# Nanobody substitutions against a bacterial YCII-related domain-containing protein

Target sequence: MNEYALIMRHEDGTKIASPEQMQIWMKQTMDWIGSIAAQNKFVSGTGLPFDDALVVHSNNMVTNGPFGEIKETIGGFVIVKAESAHEAAEFAKGCPVLQGEGNTMEVRRIAKNDGTHQKFKRPL

Starting nanobody, numbered sequentially along its chain: QVQLQESGGGLVQPGGSLRLSCAASGRTISSDPVSWFRQAPGKEREFVATAFGNGGGAFYADSVQGRFTVSRDNAKNTVYLQMNSLKPEDTAVYYCAILYGIGGVFFPDYWGQGTQVTVSS

Backbone model:
Amino acid sequence: MNEYALIMRHEDGTKIASPEQMQIWMKQTMDWIGSIAAQNKFVSGTGLPFDDALVVHSNNMVTNGPFGEIKETIGGFVIVKAESAHEAAEFAKGCPVLQGEGNTMEVRRIAKNDGTHQKFKRPL
Amino acid sequence: QVQLQESGGGLVQPGGSLRLSCAASGRTISSDPVSWFRQAPGKEREFVATAFGNGGGAFYADSVQGRFTVSRDNAKNTVYLQMNSLKPEDTAVYYCAILYGIGGVFFPDYWGQGTQVTVSS
């Protein structure tokens, strides 16, 4: 069993949802997360709001963020347990973010923490 | 700096009512989805209800549907949770949170410090 990040990338952030659509999305999000949690395969997740974001470059130049063009910008992620990236991708298909044109979920395996002690809190 | 402060908690008998307030400062929340969560001792924090901004209505957890109502007063930059027909299982610390949304997915962003609600004989 591995952990996978399901990374939400938002291509078009200009569409405004109706009140009715927002209620539907709220239910869909809860049902989606709930279905994964019911299998004991939901770990965690967070949003990465676009405000108060910067990019630090290799020359220490700092520019406004978030990084990349709109369609490449990371907006949030969830972490799930799965036997493979393909199983994790099946979970990702249920995410309401994919109802937006050009939005994607990138599935990435999280490096294993299989030491005999607590998870590392820093790279080394 | 954005801050949320819950108030209105207390001790109430089963069948009673309380009204919780979530007052925001440092940010106008009239367009923000604001959710209520609760956490009973020894349990995980659970979703209760959302007040959507700009006349967007509300969404409720099944366990509170029909008993709890969210509302908002934009002039006071405040969201309310009206809790009716309270049961002992509603006993918890109640938190409000501003939600961040992306493509139909919602995450809590800013949190309040919580207010205690105790339902007991």

All structures and outcomes here are model-based predictions, with no experimental testing behind them.

## The binder's CDR3 loop

Problem: In trial 1, the binder's glycine 104, whose backbone hydrogen-bonds to target Thr29, changes to leucine. What happens?

Solution: Predicted affinity falls sharply, and the starting design remains the parent sequence. No reliable binding pose emerges, so contacts cannot explain the loss.

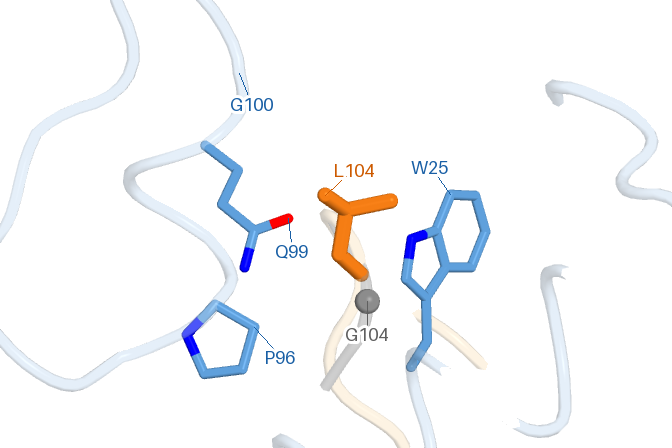
Glycine 104 to leucine near target Trp25, Pro96 and Gln99, with the old side chain gray, the new one orange and target residues blue. Throughout, dashed lines are the polar contacts of just the one model drawn; the text follows the consensus of the predictions, so the two can differ.

Problem: The binder's Phe107 lies against target strand residues Met8, Gly45, Thr46 and Gly47. How does phenylalanine 107 to tryptophan fare?

Solution: It is predicted to weaken binding and is dropped. Tryptophan keeps those partners, but binder Ile102 gains target Phe50 while binder Tyr100 stops packing on target Gly75. The larger ring may displace its neighbors.

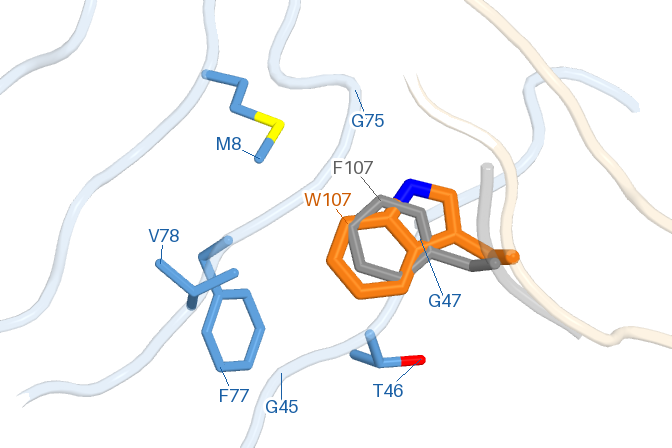
Phenylalanine 107 to tryptophan beside target Met8, Gly45, Thr46 and Gly47.

Problem: The binder's Gly101 has no consistent target contact. What does glycine 101 to leucine do?

Solution: Computed binding goes up, and this becomes the parent sequence. Leucine rests on Trp25 in a target helix. Burying these nonpolar surfaces probably outweighs binder Tyr100's lost packing on target Leu48 and lost contacts with target Gly75.

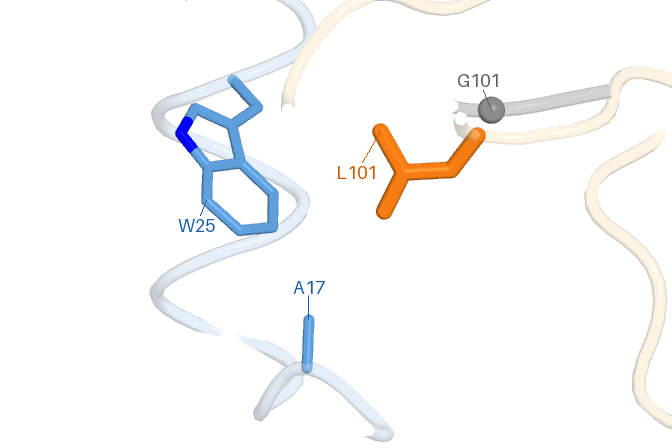
Glycine 101 to leucine near target Ala17 and Trp25.

## CDR2 and CDR3 across the target's helices and loops

Problem: Trial 4 combines phenylalanine 59 to leucine with glycine 103 to lysine. In CDR2, Phe59 covers target Met26, Lys27 and Met30, while CDR3's Gly103 shares a backbone hydrogen bond with target Val97. What follows?

Solution: The pair is predicted to be very harmful and is discarded. Leu59 retains only target Met26, and Lys103 loses the hydrogen bond, merely grazing its surroundings. Either loss could be responsible.

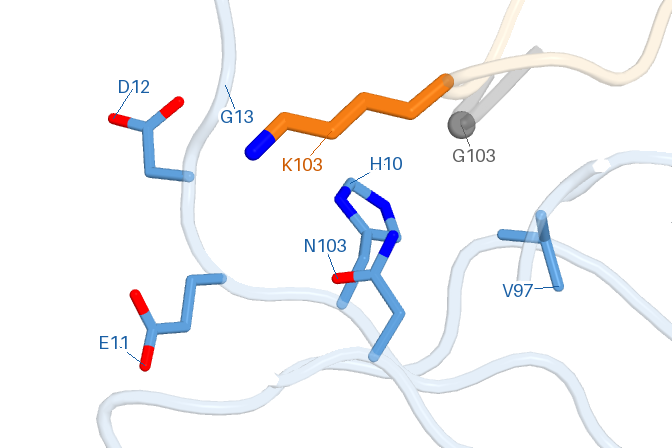
Glycine 103 to lysine near target Asp12, Gly13, Val97 and Asn103.

Problem: The binder's Tyr100 touches target Pro49, and its Gly104 hydrogen-bonds to target Thr29. What comes of tyrosine 100 to arginine with glycine 104 to tyrosine?

Solution: Predicted affinity rises, and both substitutions enter the parent sequence. Arg100 keeps target Pro49 and forms a salt bridge with target Asp51. Tyr104 nestles among target Lys15, Trp25, Pro96, Val97, Gln99 and Gly100, although binder Gly103 loses its backbone hydrogen bond. Charge pairing and ring burial may both contribute; this trial cannot separate them.

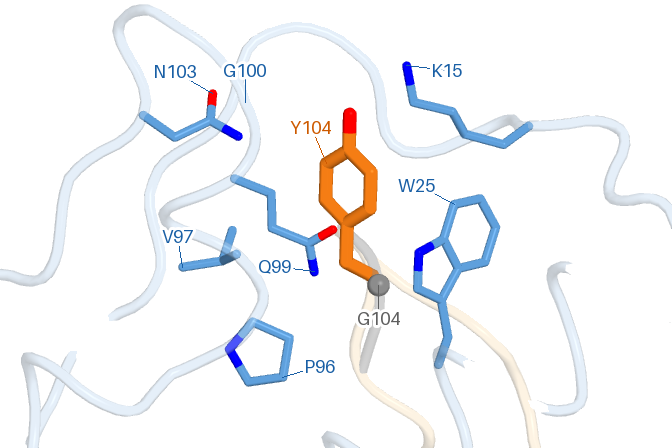
Glycine 104 to tyrosine among target Lys15, Trp25, Pro96, Val97 and Gln99.

Problem: Trial 6 pairs glycine 56 to leucine with phenylalanine 59 to asparagine. Gly56's backbone hydrogen-bonds to target Gln23, and Phe59 covers target Met26, Lys27 and Met30. What is the effect?

Solution: Computed binding goes down, so neither is kept. Leu56 preserves the hydrogen bond and reaches target Pro19, but Asn59 only skims the helix, and binder Ala58 loses its bond to target Gln23. Lost nonpolar cover is a plausible cause, though neither substitution is isolated.

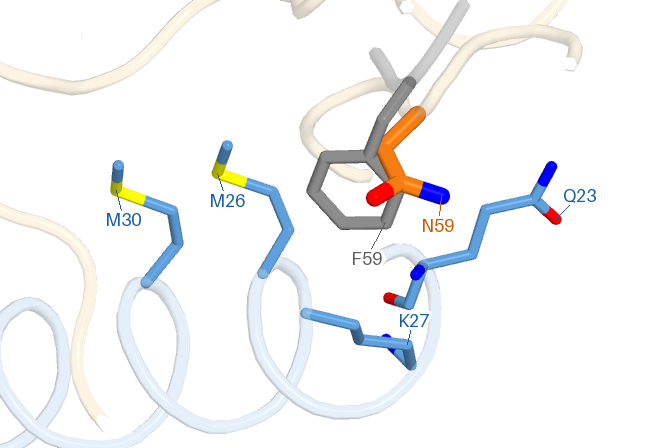
Phenylalanine 59 to asparagine beside target Gln23, Met26, Lys27 and Met30.

Problem: The binder's Phe106 contacts target Met22, Trp25, Met26 and Thr29, and its Phe107 covers target Met8 and Gly45 through Gly47. How does phenylalanine 106 to threonine fare alongside phenylalanine 107 to leucine?

Solution: Together they are predicted to diminish binding greatly, and the parent sequence stands. Thr106 hydrogen-bonds to target Met22's backbone but gives up target Trp25 and Thr29, while Leu107 makes only glancing contact. The smaller side chains probably leave gaps.

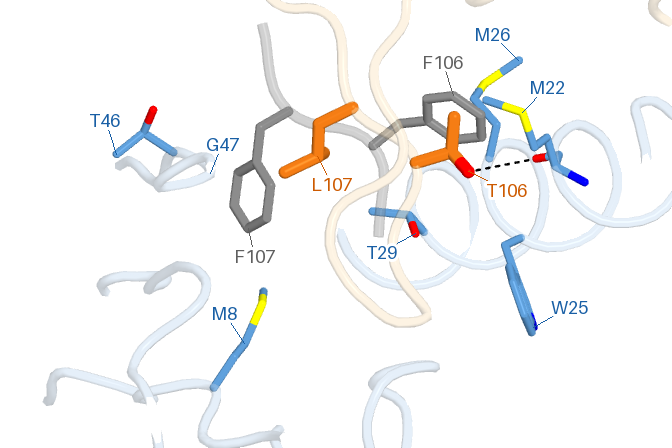
Phenylalanine 106 to threonine and phenylalanine 107 to leucine near target Met22, Trp25, Met26, Thr46 and Gly47.

Problem: In CDR2, Gly57 just brushes target Gln23. What does glycine 57 to leucine bring?

Solution: Predicted affinity falls, and glycine stays. Leucine reaches target Pro19, but binder Gly56 loses its hydrogen bond to target Gln23. Glycine may allow a backbone shape that supports this bond.

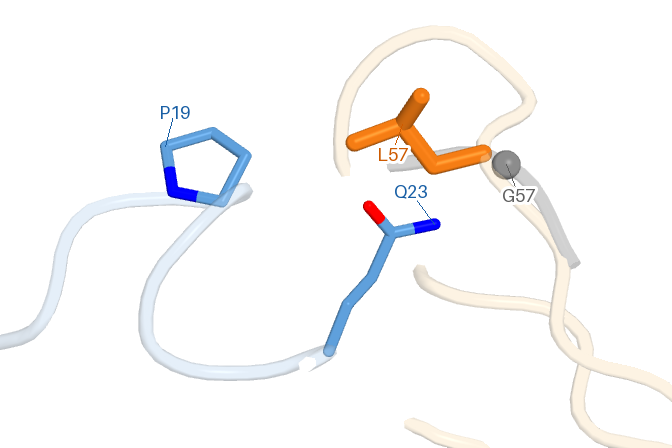
Glycine 57 to leucine near target Pro19 and Gln23.

Problem: Trial 9 joins phenylalanine 52 to tryptophan with phenylalanine 59 to glutamate. Phe52 contacts target Met22, Gln23 and Met26, and Phe59 covers target Met26, Lys27 and Met30. What results?

Solution: The combination is predicted to be harmful and is set aside. Trp52 keeps the same partners, whereas Glu59 scarcely reaches target Gln23 and forms no salt bridge with target Lys27. A charge probably suits this methionine patch poorly, but tryptophan may share the blame.

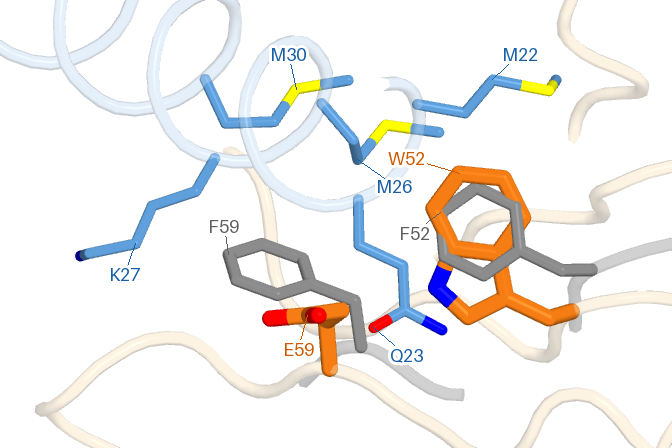
Phenylalanine 52 to tryptophan and phenylalanine 59 to glutamate along target Met22, Gln23, Met26, Lys27 and Met30.

## CDR3 at the target's strands and their surroundings

Problem: What happens with phenylalanine 107 to serine, replacing the ring on target Met8 and Gly45 through Gly47?

Solution: Computed binding goes down steeply, with no dependable pose, and serine is rejected. Glycines leave a strand's flat backbone exposed, and serine is probably too small and polar to cover it.

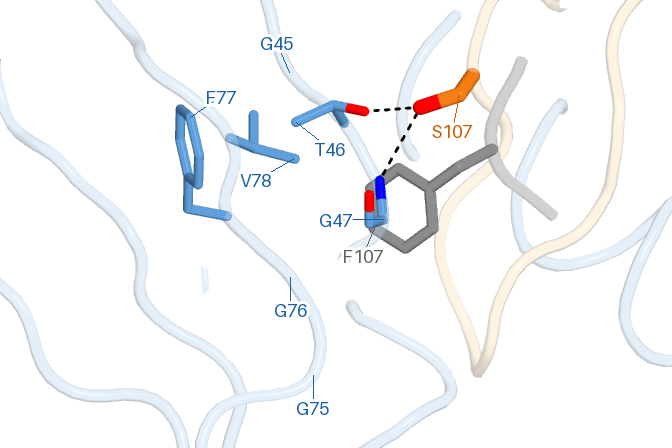
Phenylalanine 107 to serine near target Gly45, Thr46, Gly47 and Gly75.

Problem: At that same strand patch, how does phenylalanine 107 to asparagine fare?

Solution: It is predicted to weaken binding severely and is not kept. The pose is again uncertain. A small polar amide seems unable to replace a broad nonpolar ring.

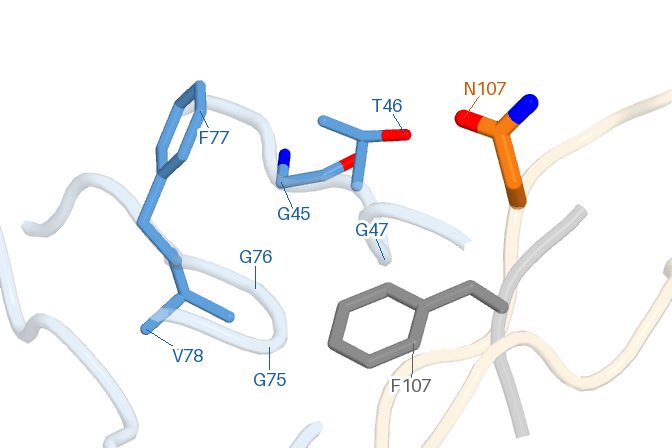
Phenylalanine 107 to asparagine near target Gly45, Thr46, Gly47 and Gly75.

Problem: The binder's Arg100 touches target Pro49 and pairs with target Asp51. What does arginine 100 to tyrosine do?

Solution: Predicted affinity falls, so arginine remains. Tyrosine still touches target Pro49, but the salt bridge disappears, as does binder Phe106's packing on target Thr29. This lone reversal supports arginine's own contribution, probably through its charge.

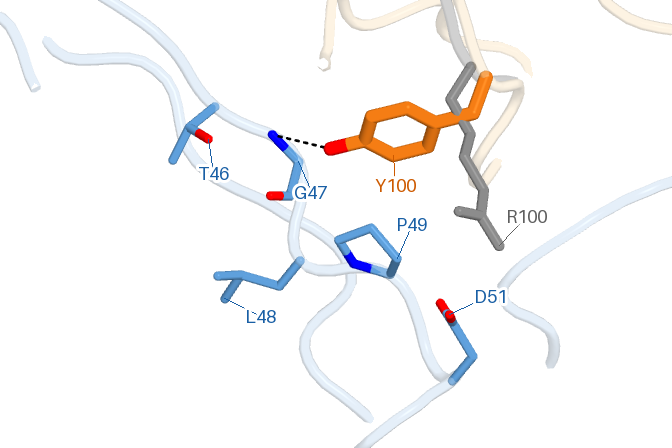
Arginine 100 to tyrosine beside target Pro49 and Asp51.

Problem: Trial 13 makes isoleucine 102 to leucine and phenylalanine 107 to arginine. Ile102 contacts target Gly47, Pro49 and Gly75, next to Phe107's strand patch. What follows?

Solution: The pair is predicted to be severely harmful and is dropped. No trustworthy pose is found. Burying a charge at binder position 107 could be costly, but leucine's share is unknown.

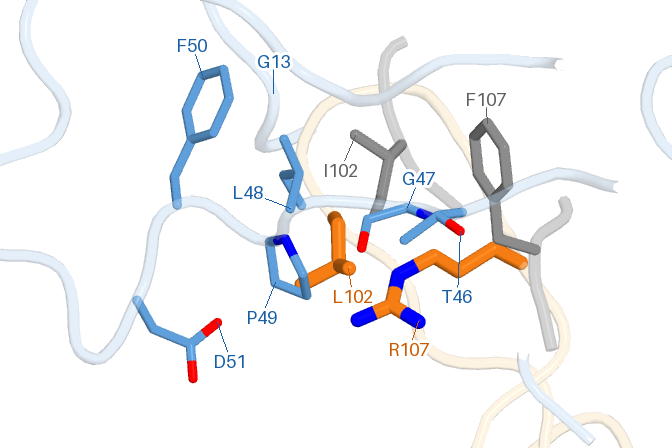
Isoleucine 102 to leucine and phenylalanine 107 to arginine, overlaid on the parent's pose near target Thr46, Gly47 and Pro49.

Problem: With the binder's Ile102 resting on target Gly47, Pro49 and Gly75, what comes of isoleucine 102 to phenylalanine?

Solution: Computed binding goes down, and isoleucine is retained. The ring trades target Gly75 for Leu48, and binder Ala58 loses its hydrogen bond to target Gln23. The extra bulk may shift how the nanobody sits.

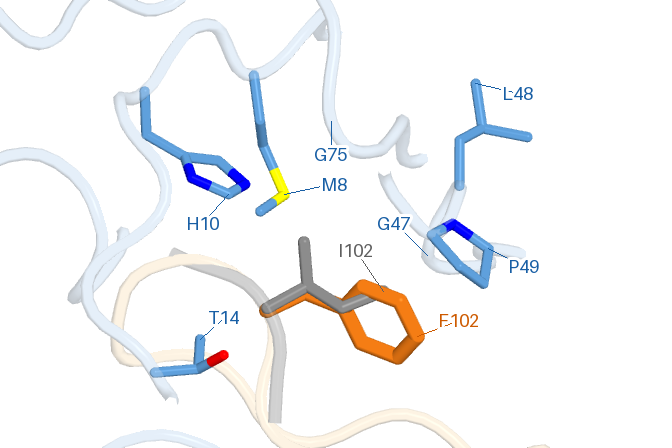
Isoleucine 102 to phenylalanine near target Gly47, Leu48, Pro49 and Gly75.

Problem: The binder's Gly103 lightly touches target Met8, His10, Pro96 and Val97. How does glycine 103 to proline fare?

Solution: It is predicted to diminish binding, leaving the parent sequence unchanged. Proline contacts target His10, Gly13 and Lys15, but binder Phe106 stops packing on target Thr29. The loop may need glycine's backbone freedom here.

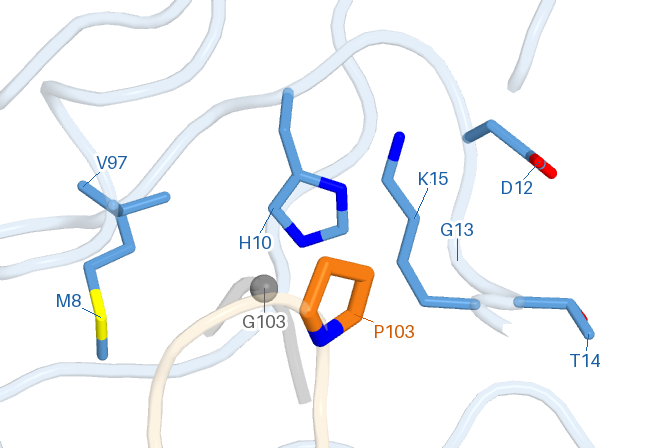
Glycine 103 to proline near target His10, Gly13 and Lys15.

Problem: Trial 16 combines tyrosine 104 to glycine with valine 105 to isoleucine. Tyr104 sits among target Lys15, Trp25, Pro96, Val97, Gln99 and Gly100, and Val105 touches target Met8 and Pro96. What is the effect?

Solution: Predicted affinity falls, and neither is adopted. Ile105 adds target Trp32 and Cys95, while Gly104 makes only faint contact. Losing the ring may outweigh that gain, though the effects are not separated.

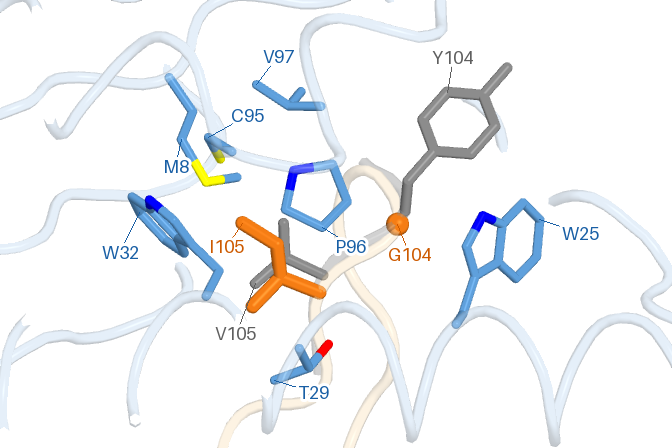
Tyrosine 104 to glycine and valine 105 to isoleucine near target Met8, Trp25, Trp32, Cys95 and Pro96.

Problem: The binder's Phe52 lies on target Met22, Gln23 and Met26, and its Phe107 on the strand patch. What does phenylalanine 52 to tryptophan do with phenylalanine 107 to tyrosine?

Solution: Computed binding goes down sharply, no credible pose emerges, and both are discarded. Trp52 kept its contacts in trial 9, so suspicion falls on burying tyrosine's hydroxyl, but this trial cannot confirm that.

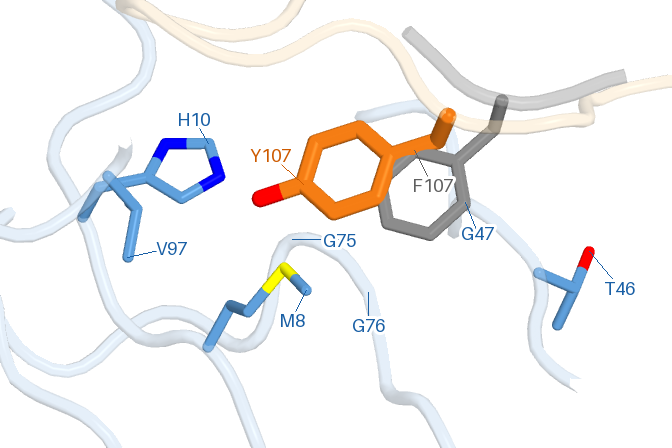
Phenylalanine 107 to tyrosine near target Met8, Thr46, Gly47 and Gly75.

## The whole interface

The best design comes from trial 5 and carries tyrosine 100 to arginine, glycine 101 to leucine and glycine 104 to tyrosine. Its modelled interface is confident, and its predicted affinity is far above the starting design's.

Final sequence: QVQLQESGGGLVQPGGSLRLSCAASGRTISSDPVSWFRQAPGKEREFVATAFGNGGGAFYADSVQGRFTVSRDNAKNTVYLQMNSLKPEDTAVYYCAILRLIGYVFFPDYWGQGTQVTVSS

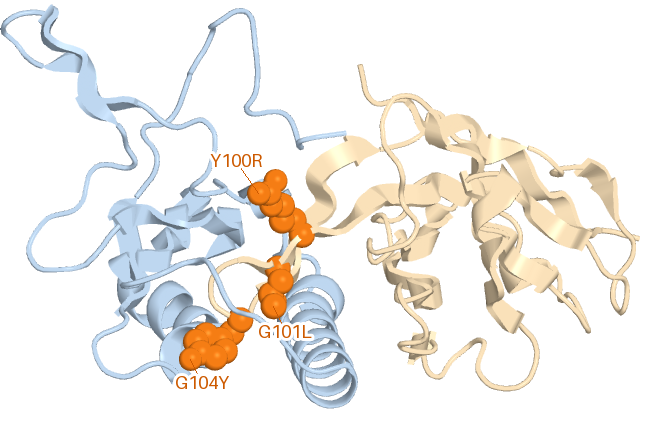
The final complex, with the target pale blue, the binder pale orange and side chains differing from the start as orange spheres.

The predictions favor a largely nonpolar interface with a charge pair alongside. The binder's Phe107 covers the target's glycine-rich strand patch, flanked by Ile102 and Val105. Its Phe52, Phe59 and Phe106 cover the target helix around Met26, and its Leu101 meets target Trp25. Binder position 100 favors arginine facing target Asp51. Position 104 appears to suit tyrosine beside target Pro96 and Val97, although leucine there fares badly.

The predictions disfavor every replacement tried for binder Phe107, a bulky ring at 102, and giving up glycine at 57 or 103. Smaller or polar residues at 59 and 106 also look unfavorable, though they are tried only in pairs. New contacts alone do not ensure higher predicted affinity, especially when existing packing or hydrogen bonds are lost.